Side-chain swaps in a minibinder against a mycobacterial acyl-CoA dehydrogenase/oxidase domain protein

The target is an acyl-CoA dehydrogenase/oxidase N-terminal domain-containing protein from Mycobacteriaceae.

Target sequence: MKTLMDDEERVIVETAAAFAEKRLAPHALEWDATHHFPVEVMREAAELGMAAIYCREDAGGSGLRRLDGVRIFEQLAIADPVIAAYLSIHNMCAWMIDSYGTEEQRKTWVPQLAPMTAVASYCLTEPGAGSDASALSTRAVRSGPDRTQITCSTASSSSSPAPGSRTCMW

Starting binder sequence: MDEEDEEVRREVVKSLEEEAKKYGYKKEVYYNEEDNSEAFILRDKKGRPVRIYLFMIGFPFIVIIYRR

Backbone model:
Amino acid sequence: MKTLMDDEERVIVETAAAFAEKRLAPHALEWDATHHFPVEVMREAAELGMAAIYCREDAGGSGLRRLDGVRIFEQLAIADPVIAAYLSIHNMCAWMIDSYGTEEQRKTWVPQLAPMTAVASYCLTEPGAGSDASALSTRAVRSGPDRTQITCSTASSSSSPAPGSRTCMW
Amino acid sequence: MDEEDEEVRREVVKSLEEEAKKYGYKKEVYYNEEDNSEAFILRDKKGRPVRIYLFMIGFPFIVIIYRR
């Protein structure tokens, strides 16, 4: 089993490395200098299966393991660590919905997150609560100027994030 | 901690230690009690971070590479 996954993992890692070299590396300095978010290139990564890596395949995910994701993000970060970090957060949000969302939430959002027709962001809403996502409900709401962004958070008894403990990653 | 999370952590730590030995990087580990996260940092001889892994229990890792 591990050997079979190693071969499949190797192909995925090689795909990520080639993508990063050809589509990220040539532009990374310009995107950083102009604060540009290259949504078209991010959707190319999504077409290769990198936007919902851990999500189950029946909702459009890649059905891969967390170690596969680590290896993918390593390759992307060589070329552009900001884009890699963003994509890792998008993947975390998709995984939270797939793992802790209701079946309705899962089937609503994962099919939009996997192709990156919706782009996720994450805000940690309570101190100490974000470190144990398995004990908390996951919320997802549409946000942003054209409603193409989904903000994910862990559910809490509080309606407001605590100051100084907020982690808002996009 | 679920068994898959622990396996991933072990593989990441193993990879970091091999890389640190190969290139002479210094490995540092930081734990944030506020959100129960760990940061694994490799630094080069000048103290610059060359690789950062952020591990949160139950969450996928975040990887940042500065100088490879």
């Amino acid at each position: 089993m591990k050997t079979l996954m190693d071969d499949e993992e190797r192909v995925i890692v090689e795909t990520a490395a080639a993508f990063a070299e050809k589509r990220l590396a040539p532009h990374a300095l310009e995107w950083d200098a102009t604060h540009h978010f290259p949504v078209e290139v991010m959707r190319e990564a999504a077409e290769l299966g990198m936007a919902a890596i851990y999500c189950r395949e029946d909702a459009g995910g890649s059905g891969l393991r967390r170690l596969d994701g680590v290896r993918i993000f390593e390759q992307l970060a060589i070329a552009d660590p900001v884009i890699a970090a963003y994509l890792s957060i998008h993947n975390m949000c998709a995984w939270m919905i797939d793992s802790y969302g209701t079946e309705e939430q899962r089937k609503t959002w994962v099919p939009q997150l996997a192709p990156m027709t919706a782009v996720a962001s994450y805000c940690l809403t309570e101190p100490g609560a974000g470190s144990d996502a398995s004990a908390l409900s996951t919320r997802a709401v549409r946000s942003g100027p054209d409603r193409t962004q989904i903000t994910c958070s862990t559910a809490s008894s509080s309606s407001s994030p605590a100051p100084g403990s907020r982690t808002c990653m996009w | 901690m679920d068994e898959e999370d622990e396996e991933v952590r072990r593989e990441v730590v193993k990879s970091l230690e091999e890389e640190a030995k190969k290139y002479g990087y210094k490995k540092e580990v930081y734990y944030n009690e506020e959100d129960n996260s760990e940061a694994f940092i490799l630094r080069d001889k000048k103290g610059r971070p060359v690789r950062i892994y952020l591990f949160m229990i139950g969450f996928p890792f975040i990887v940042i590479i500065y100088r490879r």

All structures and binding changes here are computed, reflecting how a structure prediction model rates each variant's interface, and none is measured.

Round 1 makes the swaps V63I/Y66I in the binder's fourth strand, and the modelled interface improves. Neither original residue touches the target consistently, whereas I63 rests on target A85 and I66 against target E74 and I78. Branched aliphatic side chains seem to suit this helical surface, though the gain cannot be assigned to either alone. Both are carried forward.

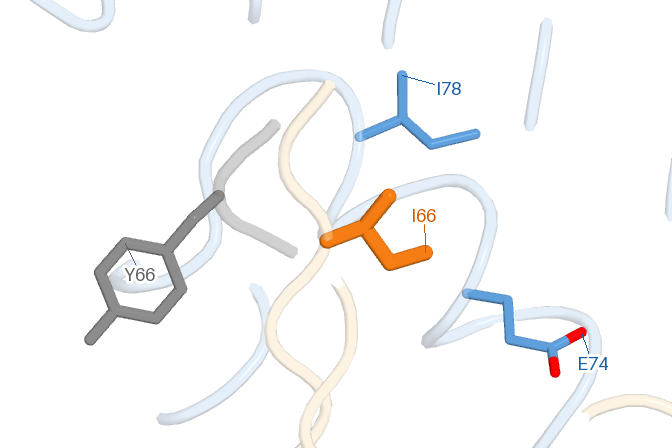
Y66I beside target E74 and I78, with the old side chain gray, the new one orange and target residues blue. The close-ups each come from a single predicted structure, whose polar contacts are dashed; only those that persist from model to model count as bonds in the text.

Round 2 tries V8F/Y53G/P60N, which scores far below the best design so far and yields no reliable pose. Beforehand, binder V8 lies against target R66 and L67, Y53 hydrogen-bonds to target E74, and loop residue P60 meets target Y54, R66 and W95. Added bulk, a lost ring or a loosened loop could each be responsible.

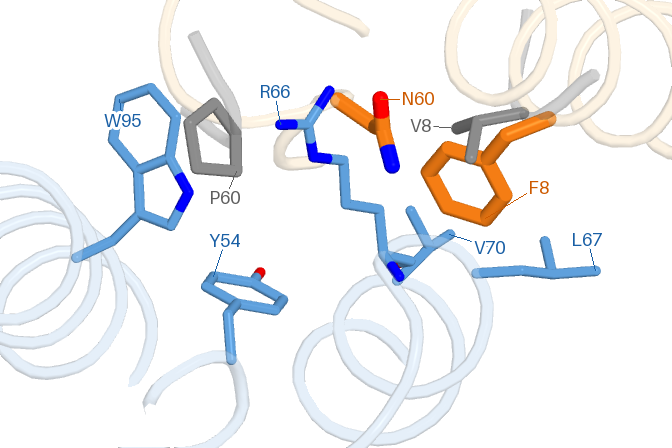
P60N and V8F, laid onto the earlier pose, with target Y54, R66, L67, V70 and W95.

With E11K/S15N in the binder's helix, round 3 gives a much poorer predicted binder. K11 leans on target L67 as the glutamate did, while N15 loses the serine's faint contact with target R71. Salt bridges from binder D2 and E4 to target R66 also disappear. A charge reversal near the target's arginines may be unfavorable.

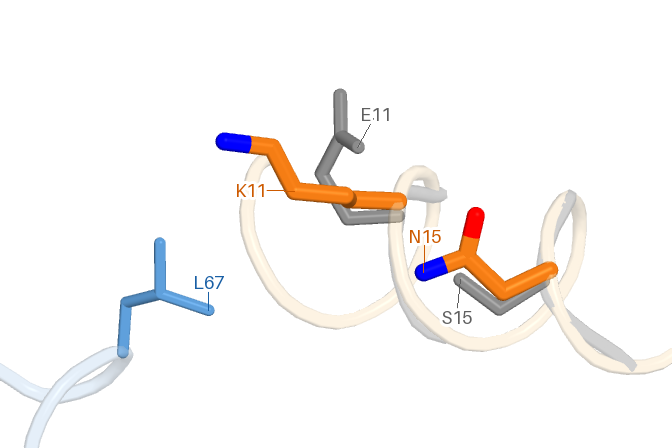
E11K and S15N, with target L67.

In round 4, E4R/D35L/F61I decreases predicted affinity. Binder E4 forms a salt bridge with target R66 and a hydrogen bond to its backbone, and the like-charged arginine keeps neither. I61 only brushes target I89 and M92, against which the larger phenylalanine sat firmly. Loop residue L35 adds just marginal contact with target L124 and M169.

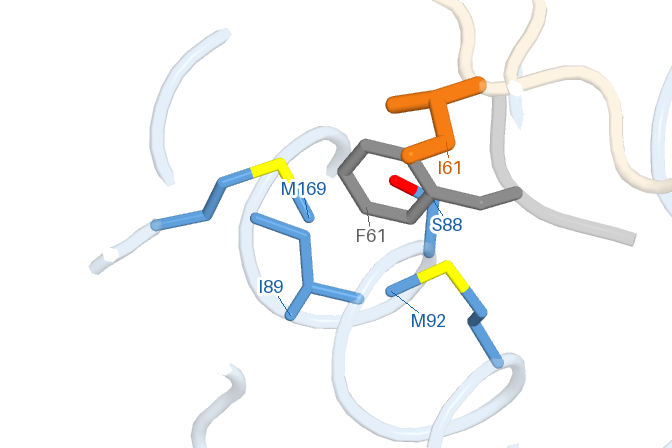
F61I, with target S88, I89, M92 and M169.

Round 5 tests I64L alone, and the modelled interface deteriorates. In the binder's fourth strand, I64 nestles against target F73, E74 and A77, but leucine merely grazes target P81 and A85. The binder shifts, losing the backbone hydrogen bond from its I62 to target S88. As these side chains are isomers, shape probably matters as well as hydrophobicity.

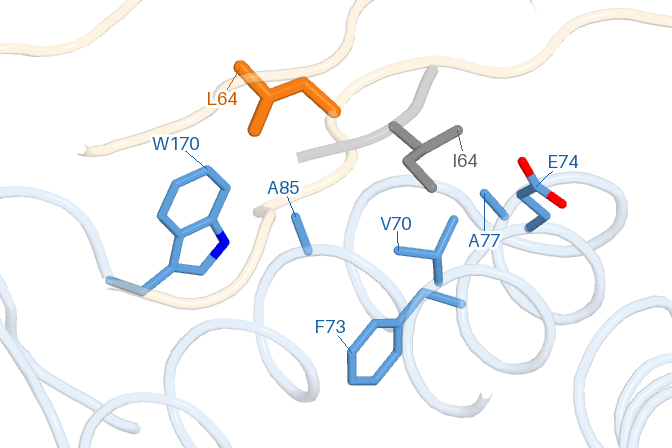
I64L among target V70, F73, E74, A77, A85 and W170.

D5Y/E7Q/I66N, in round 6, scores below the best design so far. Tyrosine gives up the salt bridge between binder D5 and target R66, and the polar N66 hardly reaches target I78, where isoleucine packed. Position 7 has no lasting contact before or after, so the other swaps are likelier causes.

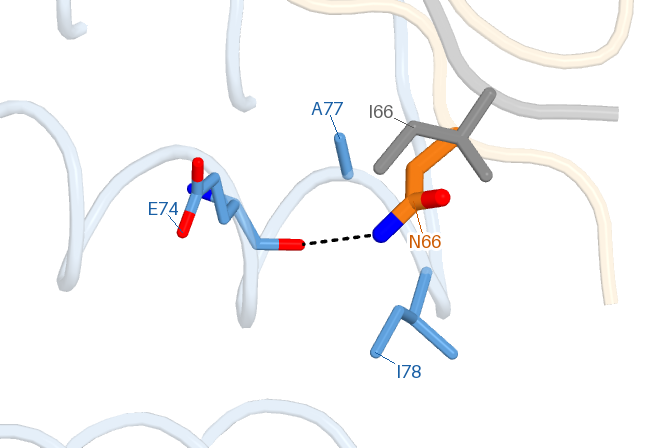
I66N, with target E74, A77 and I78.

Round 7 introduces E11V/I64R, and predicted affinity decreases sharply, with no dependable placement of the binder. E11 had touched target L67, and I64 had covered target F73, E74 and A77. A long, charged arginine plausibly fits that largely nonpolar site badly, although the valine may contribute.

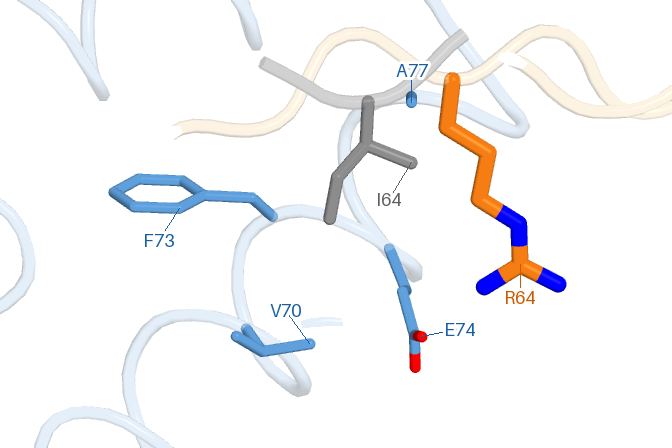
I64R, with target V70, F73, E74 and A77.

Round 8 combines E4P/D5L/F61V and produces a poorer predicted binder. P4 loses hold of target R66, and L5 touches that arginine but cannot pair with its charge. V61 keeps target M92 and makes a backbone hydrogen bond to target S88, yet lets go of I89. The pose moves, and new contacts from binder E3 and S15 apparently do not compensate.

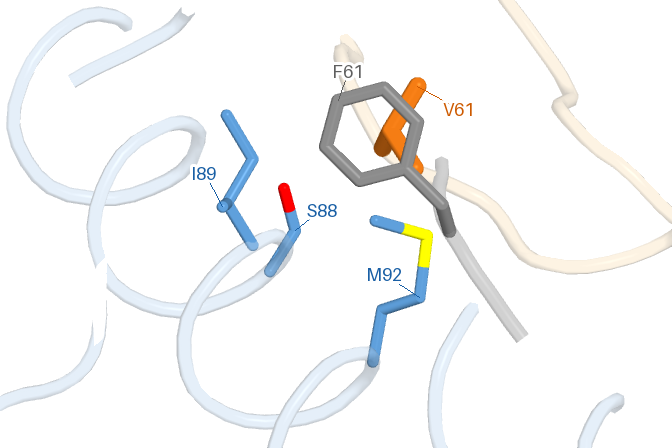
F61V, with target S88, I89 and M92.

After E11L/I63E in round 9, the modelled interface deteriorates. Binder position 11 still meets target L67, and position 63 still meets target A85, so the contacts do not explain the decline. Placing a carboxylate against alanine may carry a desolvation cost.

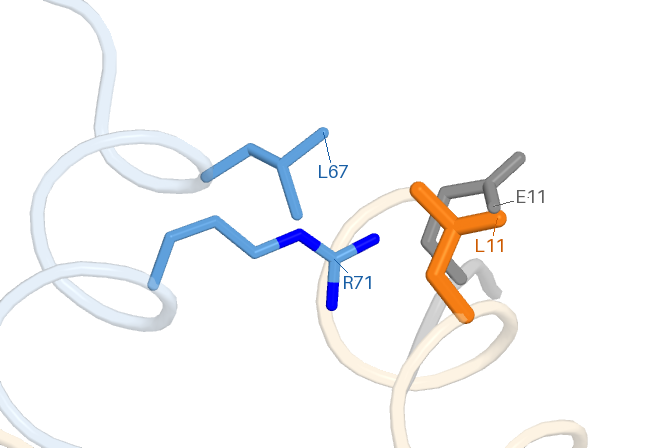
E11L, with target L67 and R71.

Round 10 tests E4D, and predicted affinity is essentially unchanged. The shorter acid stays against target R66 without the salt bridge or backbone hydrogen bond, suggesting that those bonds are dispensable here. The binder retains E4.

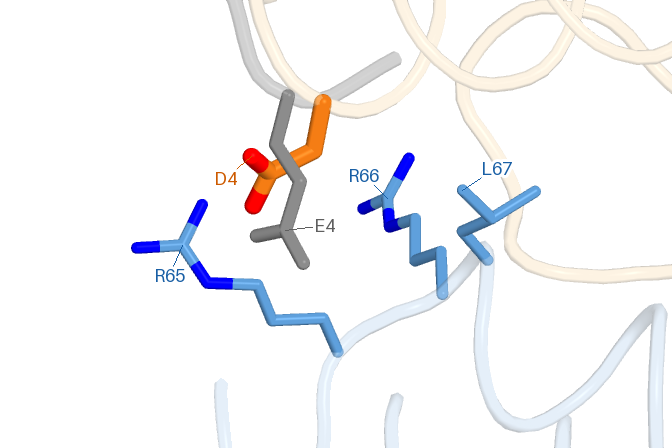
E4D, with target R65, R66 and L67.

In round 11, D5Y/Y53H scores below the best design so far. H53, in the binder's third strand, preserves the tyrosine's packing and hydrogen bond with target E74. Y5 scarcely contacts target R66, and the pose shifts. The lost salt bridge is a reasonable suspect, as in round 6, but is never tested alone.

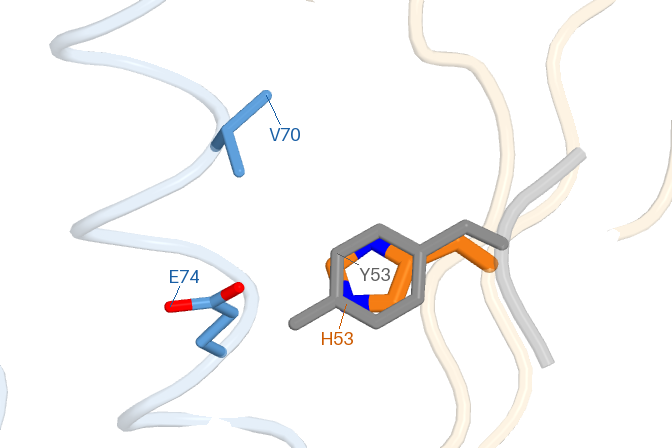
Y53H, with target V70 and E74.

Round 12 applies Y53S/F59V, giving a far poorer predicted binder whose position is uncertain. Both swaps remove aromatic rings, those of binder Y53 at target E74 and of loop residue F59 on target M92 and M96. The small replacements probably cannot span these surfaces.

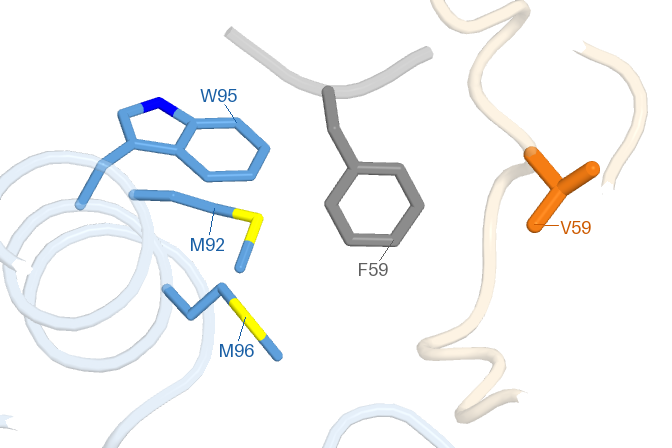
F59V, laid onto the earlier pose, with target M92, W95 and M96.

With I62K alone in round 13, predicted affinity decreases steeply. Binder I62 contacts target V70 and F73, and its backbone hydrogen-bonds to target S88. Lysine retains only a slight touch on S88, and neighboring I63 leaves target A85. A charge in this nonpolar site likely unseats the strand.

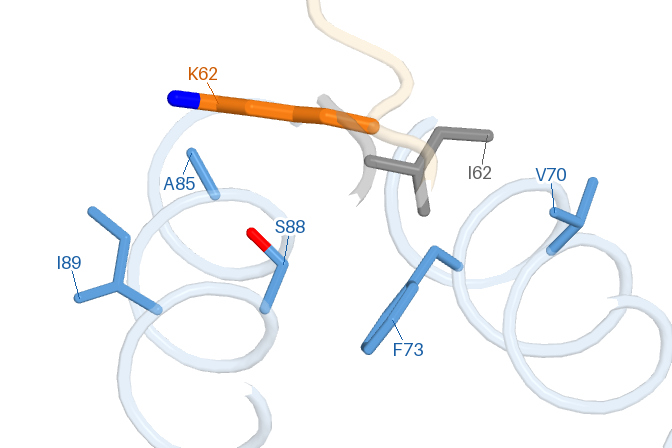
I62K among target V70, F73, A85, S88 and I89.

Round 14 tests E11Y, and the modelled interface improves. Where glutamate reached only target L67, tyrosine lies across L67, V70 and E74 and hydrogen-bonds to E74. Binder E7 and V8 also gain packing, on target L67 and V70 respectively. A broad ring with a polar tip appears well matched to this mixed surface, and the swap is kept.

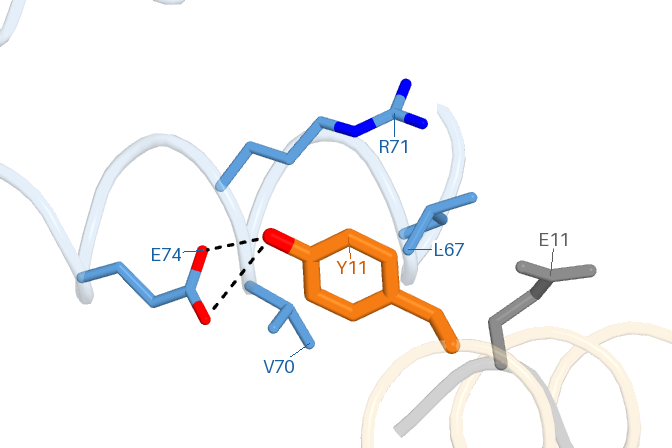
E11Y, with target L67, V70, R71 and E74.

E7W/Y53R, in round 15, scores far below the best design so far, and no trustworthy pose emerges. Binder E7, which by now forms a salt bridge with target R65, loses its charge. Y53 loses its ring at target E74. Arginine could in principle pair with that glutamate, but nothing here shows it doing so, and either swap may be the cause.

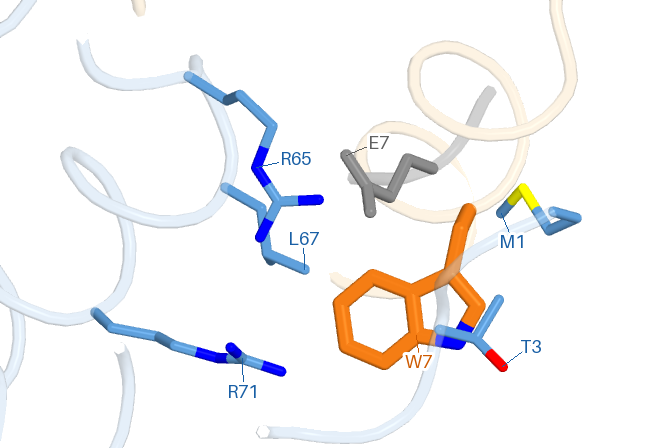
E7W, with target M1, T3, R65, L67 and R71.

Round 16 makes E4Q/I62V/I65K, and the result is a better predicted binder. Q4 gives up the salt bridge to target R66 but keeps the hydrogen bond to its backbone and lies against both R65 and R66. V62 maintains the backbone bond to target S88 while withdrawing from V70 and F73, and binder F61 gains contact with S88. Position 65 only skims target P81 before and after. The contacts single out no cause, and all three swaps are carried forward.

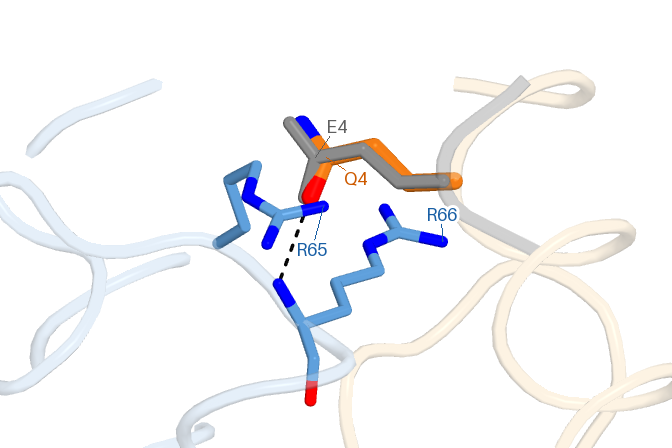
E4Q, with target R65 and R66.

Round 17 tries Q4I, and the modelled interface deteriorates greatly. Isoleucine loses the glutamine's contacts with target R65 and R66, the binder shifts, and its D5 no longer pairs with R66. Since glutamate, aspartate and glutamine all serve here, an oxygen-bearing polar side chain seems preferred.

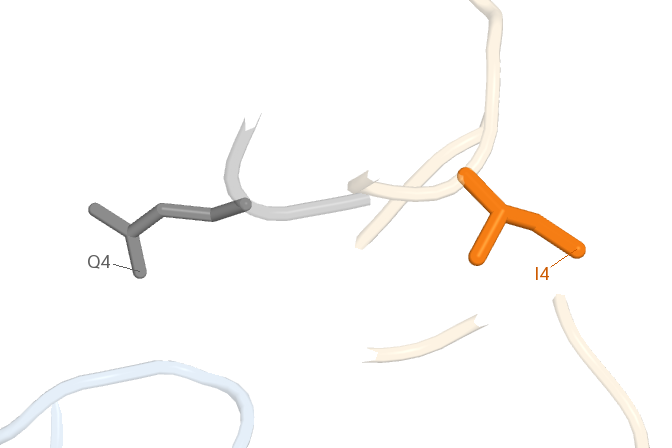
Q4I, with the old binder laid onto the new pose.

The best design overall comes from round 16 and carries E4Q/E11Y/I62V/V63I/I65K/Y66I. It scores far above the starting binder, and its interface is predicted with confidence.

Final binder sequence: MDEQDEEVRRYVVKSLEEEAKKYGYKKEVYYNEEDNSEAFILRDKKGRPVRIYLFMIGFPFVIIKIRR

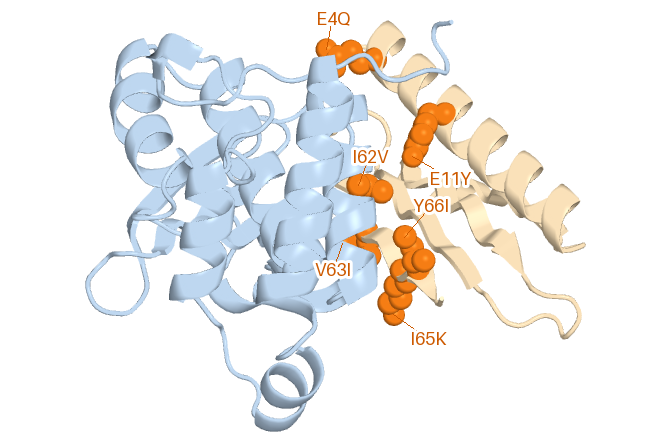
The whole final complex, with the target pale blue, the binder pale orange and side chains that differ from the start as orange spheres.

The predictions favor a binder helix that meets target R65 and R66 with glutamine or an acid at position 4 and acids at 5 and 7. Further along, V8 and a tyrosine at 11 cover target L67 and V70, and Y11 joins Y53 in hydrogen-bonding to target E74. The rest of the modelled interface is mostly nonpolar. Binder F59, P60 and F61 cover the target's surface around I89, M92, W95 and M96. Beta-branched aliphatic residues at binder positions 62, 63, 64 and 66 run along target S88, A85, F73 and I78, with 62 bonding through its backbone.

The clearest things to avoid, each lowering predicted affinity on its own, are isoleucine at binder position 4, lysine at 62 and leucine at 64. Evidence from combined swaps argues more tentatively against removing the acids at 5 and 7, shrinking the aromatics at 53, 59 and 61, placing positive charge at 4 or 11, and putting charged or polar residues at 63, 64 or 66.